Q: The target is [Ribosomal protein bS18]-alanine N-acetyltransferase from Eubacteriales.

Target sequence: MQLPDCERVAEISALTLPERWSYQEICKVLQYDYNVYYIAWDTLQEDVVGFAGIMVIAEDSELLNIAVDPQYQHKGIGTLLMDKIVEESWKHGADRILLEVRSSNKMAQRLYKQYCFAMIGKRKNYYSNPTEDAWIMSLDRIR

Starting binder: MKIKFKDEKERKTYVSEMLKSFYRELRKLGALNKRLEKFAEEFTEYAKKNGFEEAYEFGEKMIEKVKKQ

This is the structural model for those sequences.
Amino acid sequence: MQLPDCERVAEISALTLPERWSYQEICKVLQYDYNVYYIAWDTLQEDVVGFAGIMVIAEDSELLNIAVDPQYQHKGIGTLLMDKIVEESWKHGADRILLEVRSSNKMAQRLYKQYCFAMIGKRKNYYSNPTEDAWIMSLDRIR
Amino acid sequence: MKIKFKDEKERKTYVSEMLKSFYRELRKLGALNKRLEKFAEEFTEYAKKNGFEEAYEFGEKMIEKVKKQ
């Protein structure tokens, strides 16, 4: 992800994520070497249609966020982003990928299970706006 | 401990290794992604502004705080 992408990523974030990220917050995240972000690009519309980011420290990759523009959902873009995140997590030296997802987000949970993520725990009232439990999920690297 | 670095690359490597060490310990103690993301940012900023001794002390304080929770 490059600086010109940050404005469009902020728009998608505002439409899809409860914790809306400002343009400045997105640019700040890119300053840290352990954070890596990827975009999905629609070459016909010449626009960013989704993004995903990871934080890789030591042996862990953490899925920071993943989002697809609502107008482009159900077209396999989430799968493309997940493929990229898993591949890049291993390339950056992680041995497992960790994520947190709202207990109500059945679509994301199904996607993660398709990638063989397993639930390893729950955290009560982890999310706000609205208050909601989190599923903690992990994917171990097969070597 | 005061450490003189040859260049910026050497300094970043040392900061990175220290961050990894504290990250592993905090994760082992049960810290979740949200806390670790904030720790990584705060630690990195401490190392830039104050030097390694202060960043190390910050890491140790965070470990003590998590152990009490």

All structures and binding effects here are computed predictions rather than measurements.

What happens when the binder takes R to I at position 27 and L to R at position 32?

A: The variant is a far poorer predicted binder, with no reliable placement on the target. R27, in the first helix, forms salt bridges with target D60 and E62, which isoleucine cannot make. Loop residue L32 rests against target R123 and Y126, where another positive charge might be repelled.

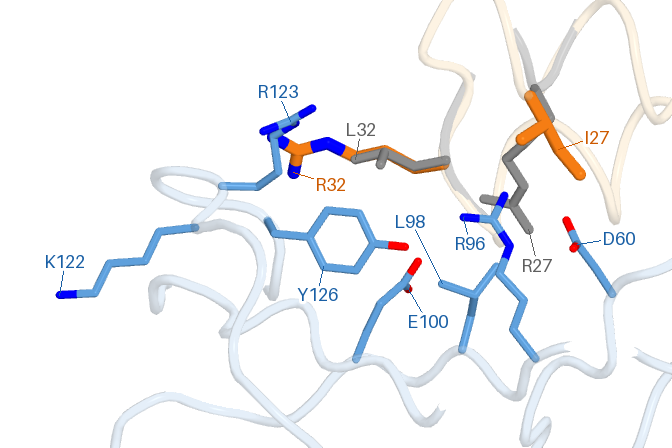
R to I at 27 and L to R at 32, overlaid on the earlier pose near target D60, R123 and Y126, with old side chains gray, new ones orange and target residues blue. Each close-up shows one of several predicted models, with close polar atoms joined by dashes; a bond that most other predictions lack is treated as absent in the text.

Q: What about K to Y at position 12, R to H at 27 and T to M at 44?

A: These are expected to reduce affinity sharply, and no convincing complex emerges. K12 only grazes target D33, while T44, in the second helix, touches target Y32. Histidine, short and mostly neutral, probably cannot maintain R27's salt bridges.

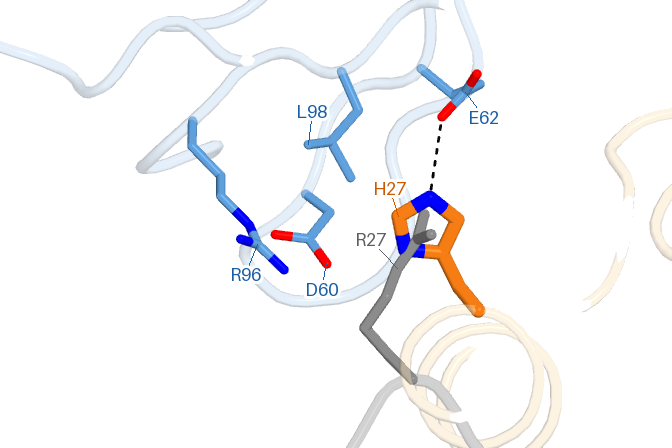
R to H at 27, near target D60 and E62.

Q: And R to A at position 27 with E to K at 45?

A: The pair is predicted to be very damaging, leaving the binding mode uncertain. Alanine removes the charge facing target D60 and E62, and lysine cannot accept a hydrogen bond from target Y32 as second-helix E45 can.

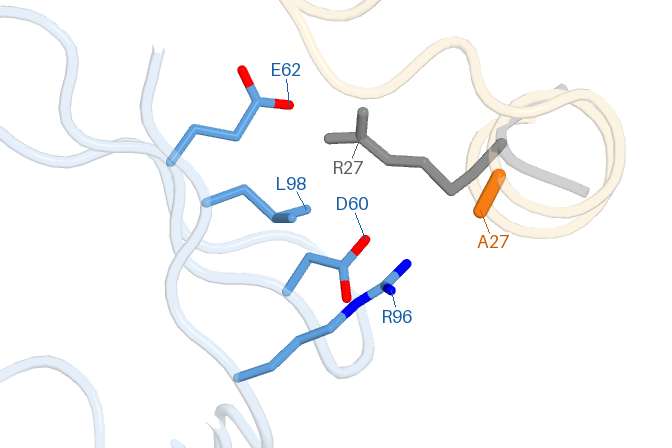
R to A at 27, overlaid on the earlier pose near target D60 and E62.

Q: How do L to S at position 32 and E to D at 45 fare?

A: They give a better predicted binder, which becomes the running best. S32 still touches target R123, though not Y126, and D45 keeps the hydrogen bond to target Y32. The binder's G30 and A31 gain backbone hydrogen bonds to R123, so a smaller side chain may let the loop settle closer.

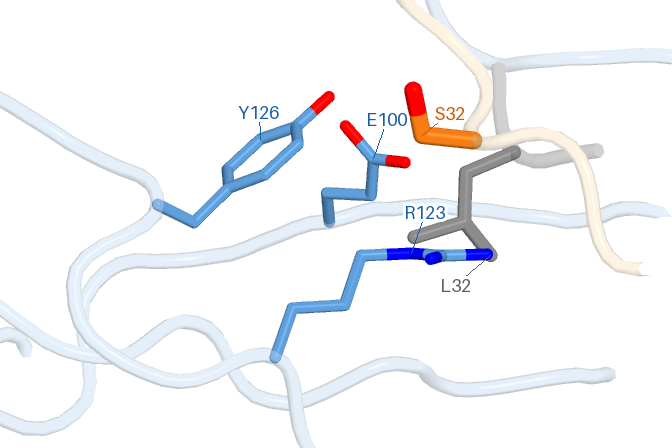
L to S at 32, near target R123 and Y126.

Q: What comes of K to E at position 20 and N to T at 33?

A: Affinity is expected to fall. First-helix E20 still touches target A58, but brings negative charge near an acidic loop. T33, starting the second helix, adds side-chain hydrogen bonds to target E62 and E100, while binder K34 loses its backbone bond to target Y126. The cause is not isolated.

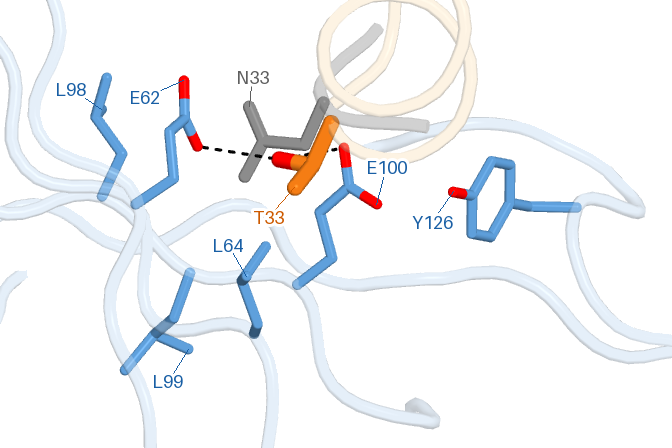
N to T at 33, near target E62 and E100.

Q: What about K to A at position 34 and D to Y at 45?

A: Predicted binding is far poorer, without a dependable pose. Alanine trims a side chain lying against target Y126, and tyrosine puts a bulky ring where a small acid bonds to target Y32. Either could be responsible.

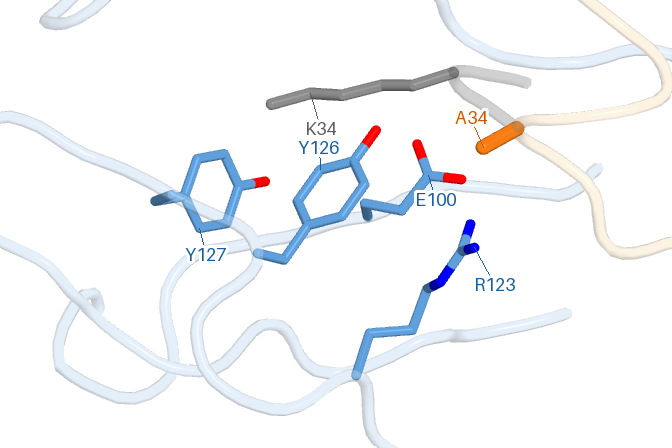
K to A at 34, near target Y126.

Q: And K to H at position 12, K to R at 20 and E to D at 41?

A: Together they are predicted to be severely damaging, with no trustworthy complex. Position 12 is peripheral and position 20 keeps its charge. Second-helix E41 lies against target Y32 and pairs with target K28, which a shorter acid may struggle to reach.

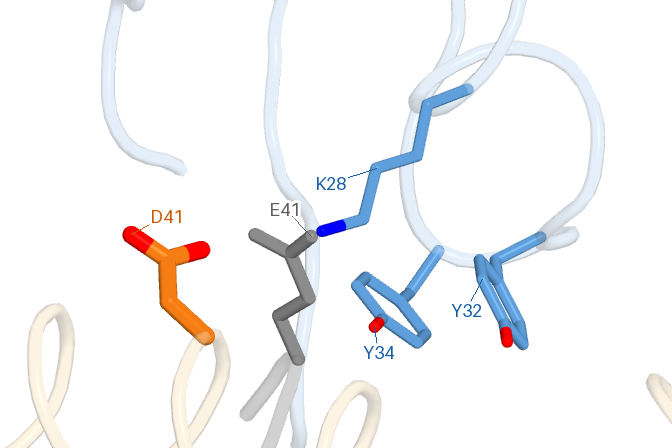
E to D at 41, near target K28, Y32 and Y34.

Q: What do Y to H at position 23 and E to Q at 42 do?

A: They are predicted to be tolerated, though the running best stands. First-helix H23 retains contact with target I57 and a hydrogen bond to D60. The tyrosine's bond to target E62 disappears, as does binder R27's salt bridge to it, apparently at little net cost. Position 42 makes no lasting contact.

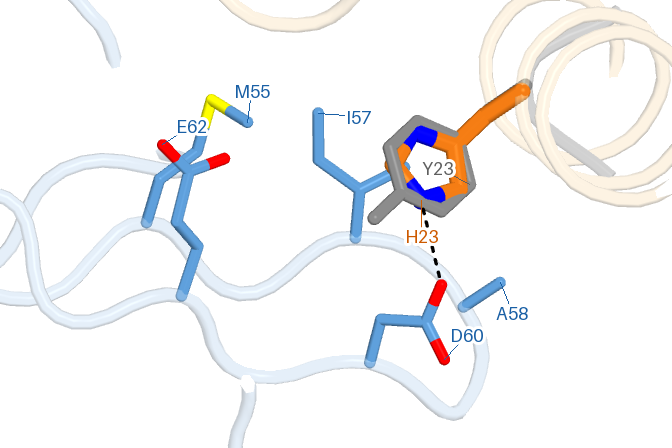
Y to H at 23, near target I57, D60 and E62.

Q: How about R to Y at position 24, R to H at 27 and N to Y at 33?

A: A steep loss of affinity is expected, and the placement becomes unreliable. The first helix gives up both arginines that pair with target E59, D60 and E62. Tyrosine may also crowd N33's spot beside target E62 and E100.

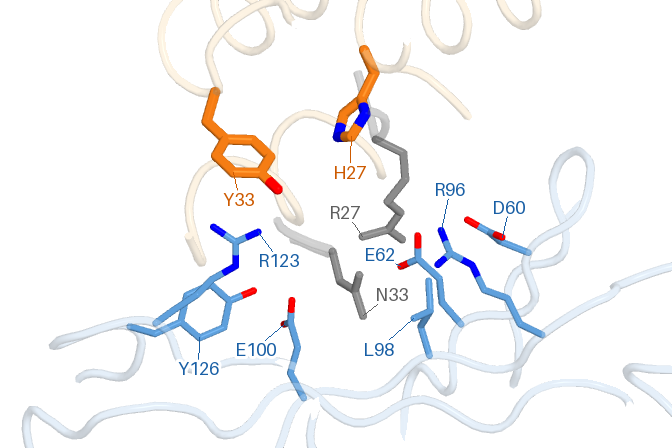
N to Y at 33 and R to H at 27, overlaid on the earlier pose near target D60, E62 and E100.

Q: And I to K at position 3 with K to N at 4?

A: This is a better predicted binder and the new running best. Both positions sit in the binder's N-terminal loop and make no steady target contact before or after, so contacts do not explain the gain.

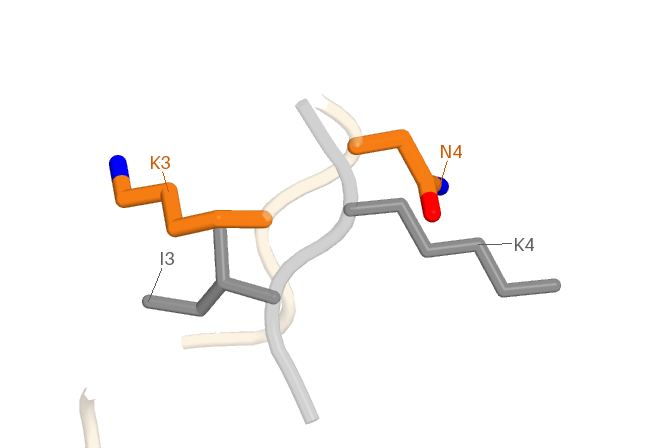
I to K at 3 and K to N at 4, with no target residue close enough to draw.

Q: What follows from Y to H at position 23, N to T at 33 and E to K at 37?

A: The combination is expected to enhance affinity and is carried forward. In the second helix, K37 ends E37's unfavorable approach to target E62, keeps touching M55 and L64, and reaches W21. H23 bonds to target D60, and T33 to E62 and E100.

Elsewhere, binder R27 meets target L98, E41 bonds to target N35 and T44 to target Y34, while the contacts with target Y126 from K34 and the salt bridge to target K28 go. The charge reversal is a plausible contributor, but is not isolated.

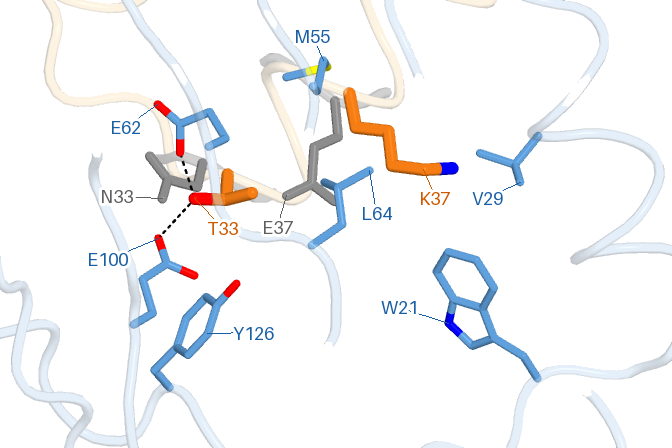
N to T at 33 and E to K at 37, near target W21, M55, E62 and E100.

Q: What about H to Y at position 23, K to A at 37 and E to R at 41?

A: The result is a poorer predicted binder. Y23 regains its bond to target E62, but A37 loses W21 and L64, keeping only M55. R41 drops the bond to target N35 and sits near positive K28. Lost packing and repulsion probably outweigh the regained bond.

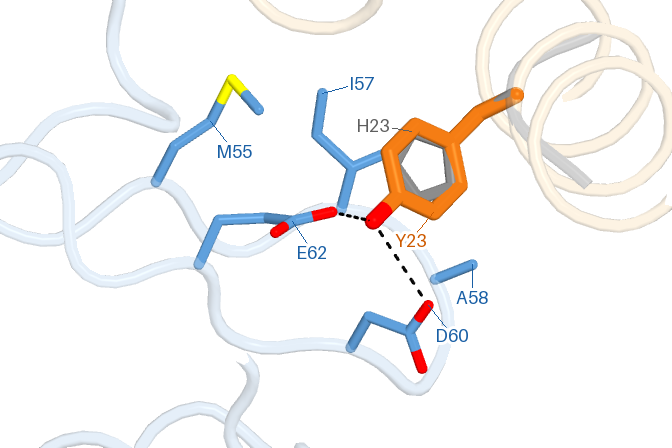
H to Y at 23, near target I57, D60 and E62.

Q: And R to K at position 27 with S to L at 32?

A: These replacements are predicted to be highly damaging, with no credible pose. Lysine keeps the charge but lacks arginine's broad, forked tip for engaging target D60 and E62 together. Leucine restores bulk beside target R123, possibly displacing the binder's loop.

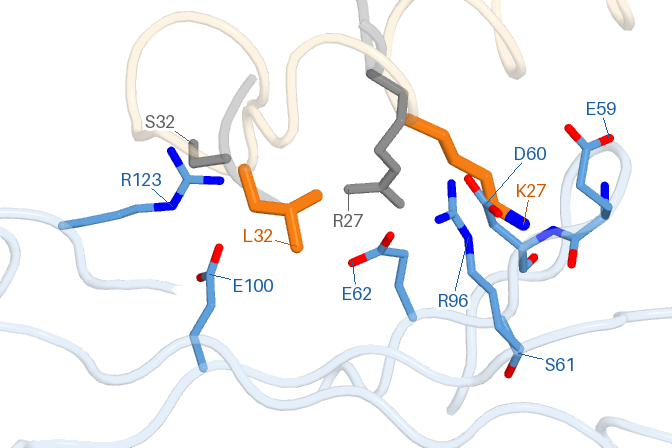
R to K at 27 and S to L at 32, overlaid on the earlier pose near target D60, E62 and R123.

Q: How do L to I at position 19, T to R at 33 and E to K at 41 fare?

A: Expected affinity drops greatly, and no clear complex forms. First-helix L19 nestles against target Y34 and I57, where isoleucine's different branching may fit badly. Arginine may be too large beside target E62 and E100, and K41 could repel target K28.

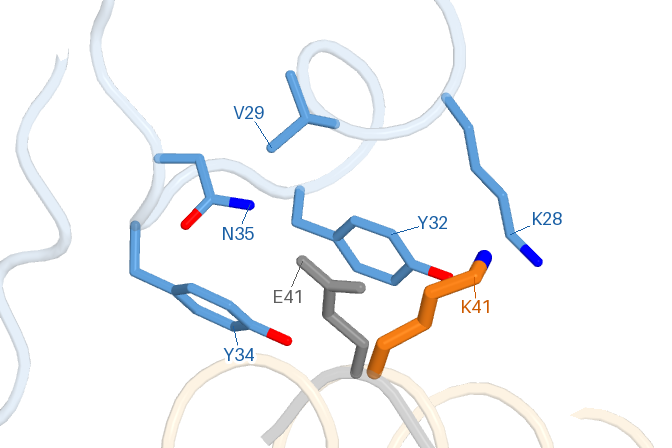
E to K at 41, overlaid on the earlier pose near target K28, Y32 and N35.

Q: What about T to A at position 13 and K to E at 20?

A: Predicted binding is about the same, so neither is kept. First-helix position 13 makes no steady target contact, and E20 touches target A58 as lysine does, suggesting that this contact needs no particular charge.

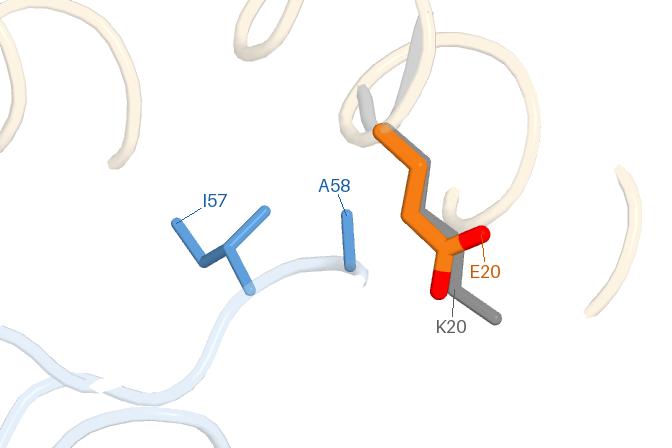
K to E at 20, near target I57 and A58.

Q: And K to E at position 20 with K to R at 48?

A: This pair is expected to reduce affinity. E20 again touches target A58. In the second helix, previously unengaged position 48 now bonds to the backbone of target Q31, but binder R27 loses contact with target L98. Since E20 can be tolerated, R48 or the combination may be responsible.

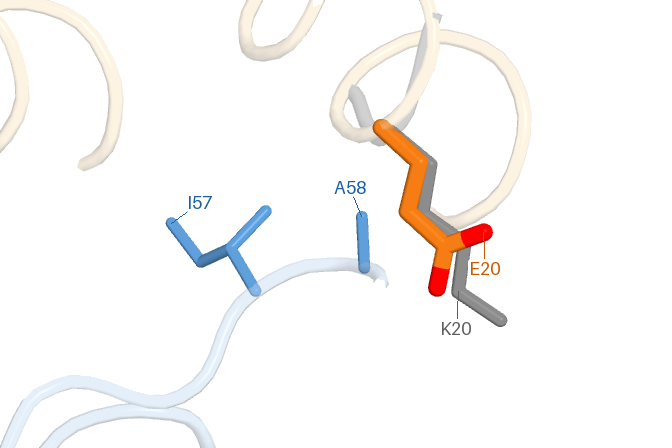
K to E at 20, near target I57 and A58.

Q: What happens with R to I at position 27 and A to P at 40?

A: The variant is a much poorer predicted binder, with no settled placement. Isoleucine forfeits the salt bridges to target D60 and E62. Proline may distort the second helix just where A40 touches target Y34 and makes a backbone hydrogen bond to it.

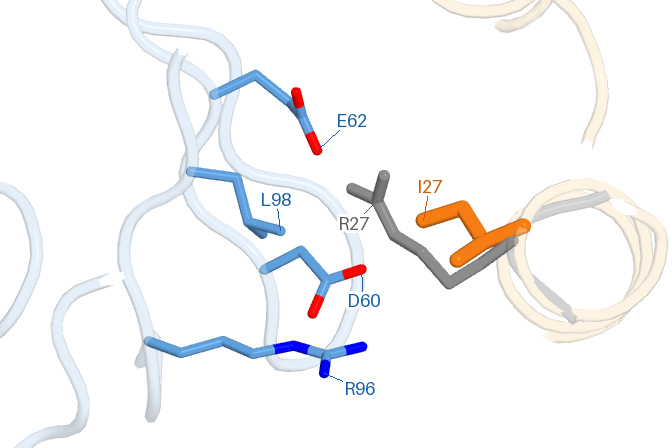
R to I at 27, overlaid on the earlier pose near target D60, E62 and L98.

Q: And L to I at position 19, K to I at 37 and D to N at 45?

A: They are predicted to be strongly damaging, leaving the pose in doubt. I19 reshapes the contact with target Y34 and I57, I37 may lack lysine's reach across target W21, M55 and L64, and N45 removes the charge beside target Y32.

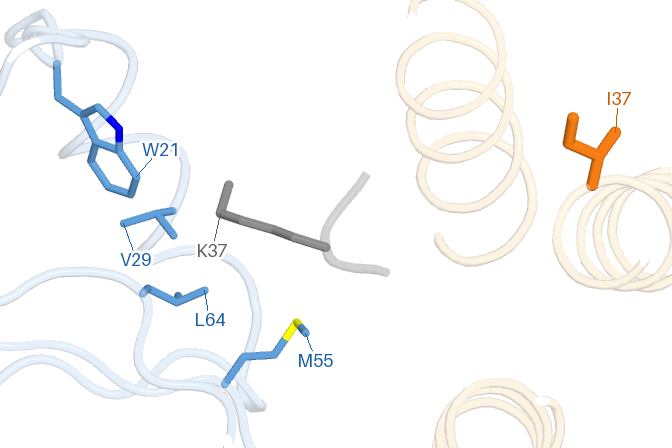
K to I at 37, overlaid on the earlier pose near target W21, M55 and L64.

Q: Which design is best overall?

A: The one carrying K3, N4, H23, S32, T33, K37 and D45. It is a far better predicted binder than the start, with a confidently modeled interface.

Final binder: MKKNFKDEKERKTYVSEMLKSFHRELRKLGASTKRLKKFAEEFTDYAKKNGFEEAYEFGEKMIEKVKKQ

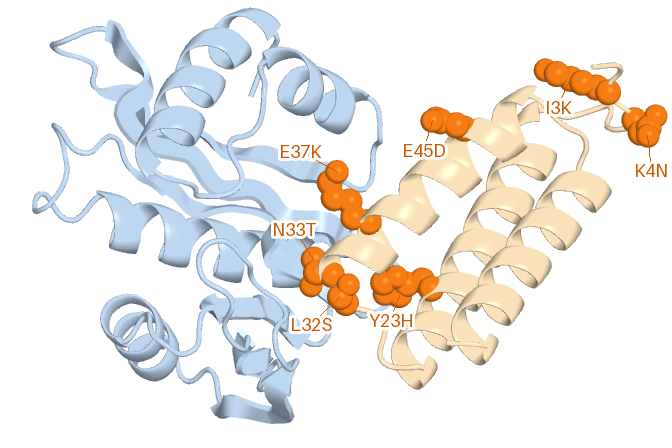
The final complex, with the target pale blue, the binder pale orange and side chains that differ from the start as orange spheres.

Q: What does this target want from a binder?

A: The predictions favor arginines at binder positions 24 and 27, facing target E59, D60 and E62, with histidine or tyrosine at 23 and leucine at 19 against target I57. They favor a small residue at 32 beside target R123, a compact polar one at 33 for E62 and E100, and lysine at 37 across W21, M55 and L64. Binder A40, E41, T44 and an acid at 45 cover target Y32 and Y34.

They weigh most consistently against replacing R27, and also against isoleucine at 19, bulk at 33, positive charge at 41 and proline at 40. These replacements always come with others, so each individual preference remains an inference.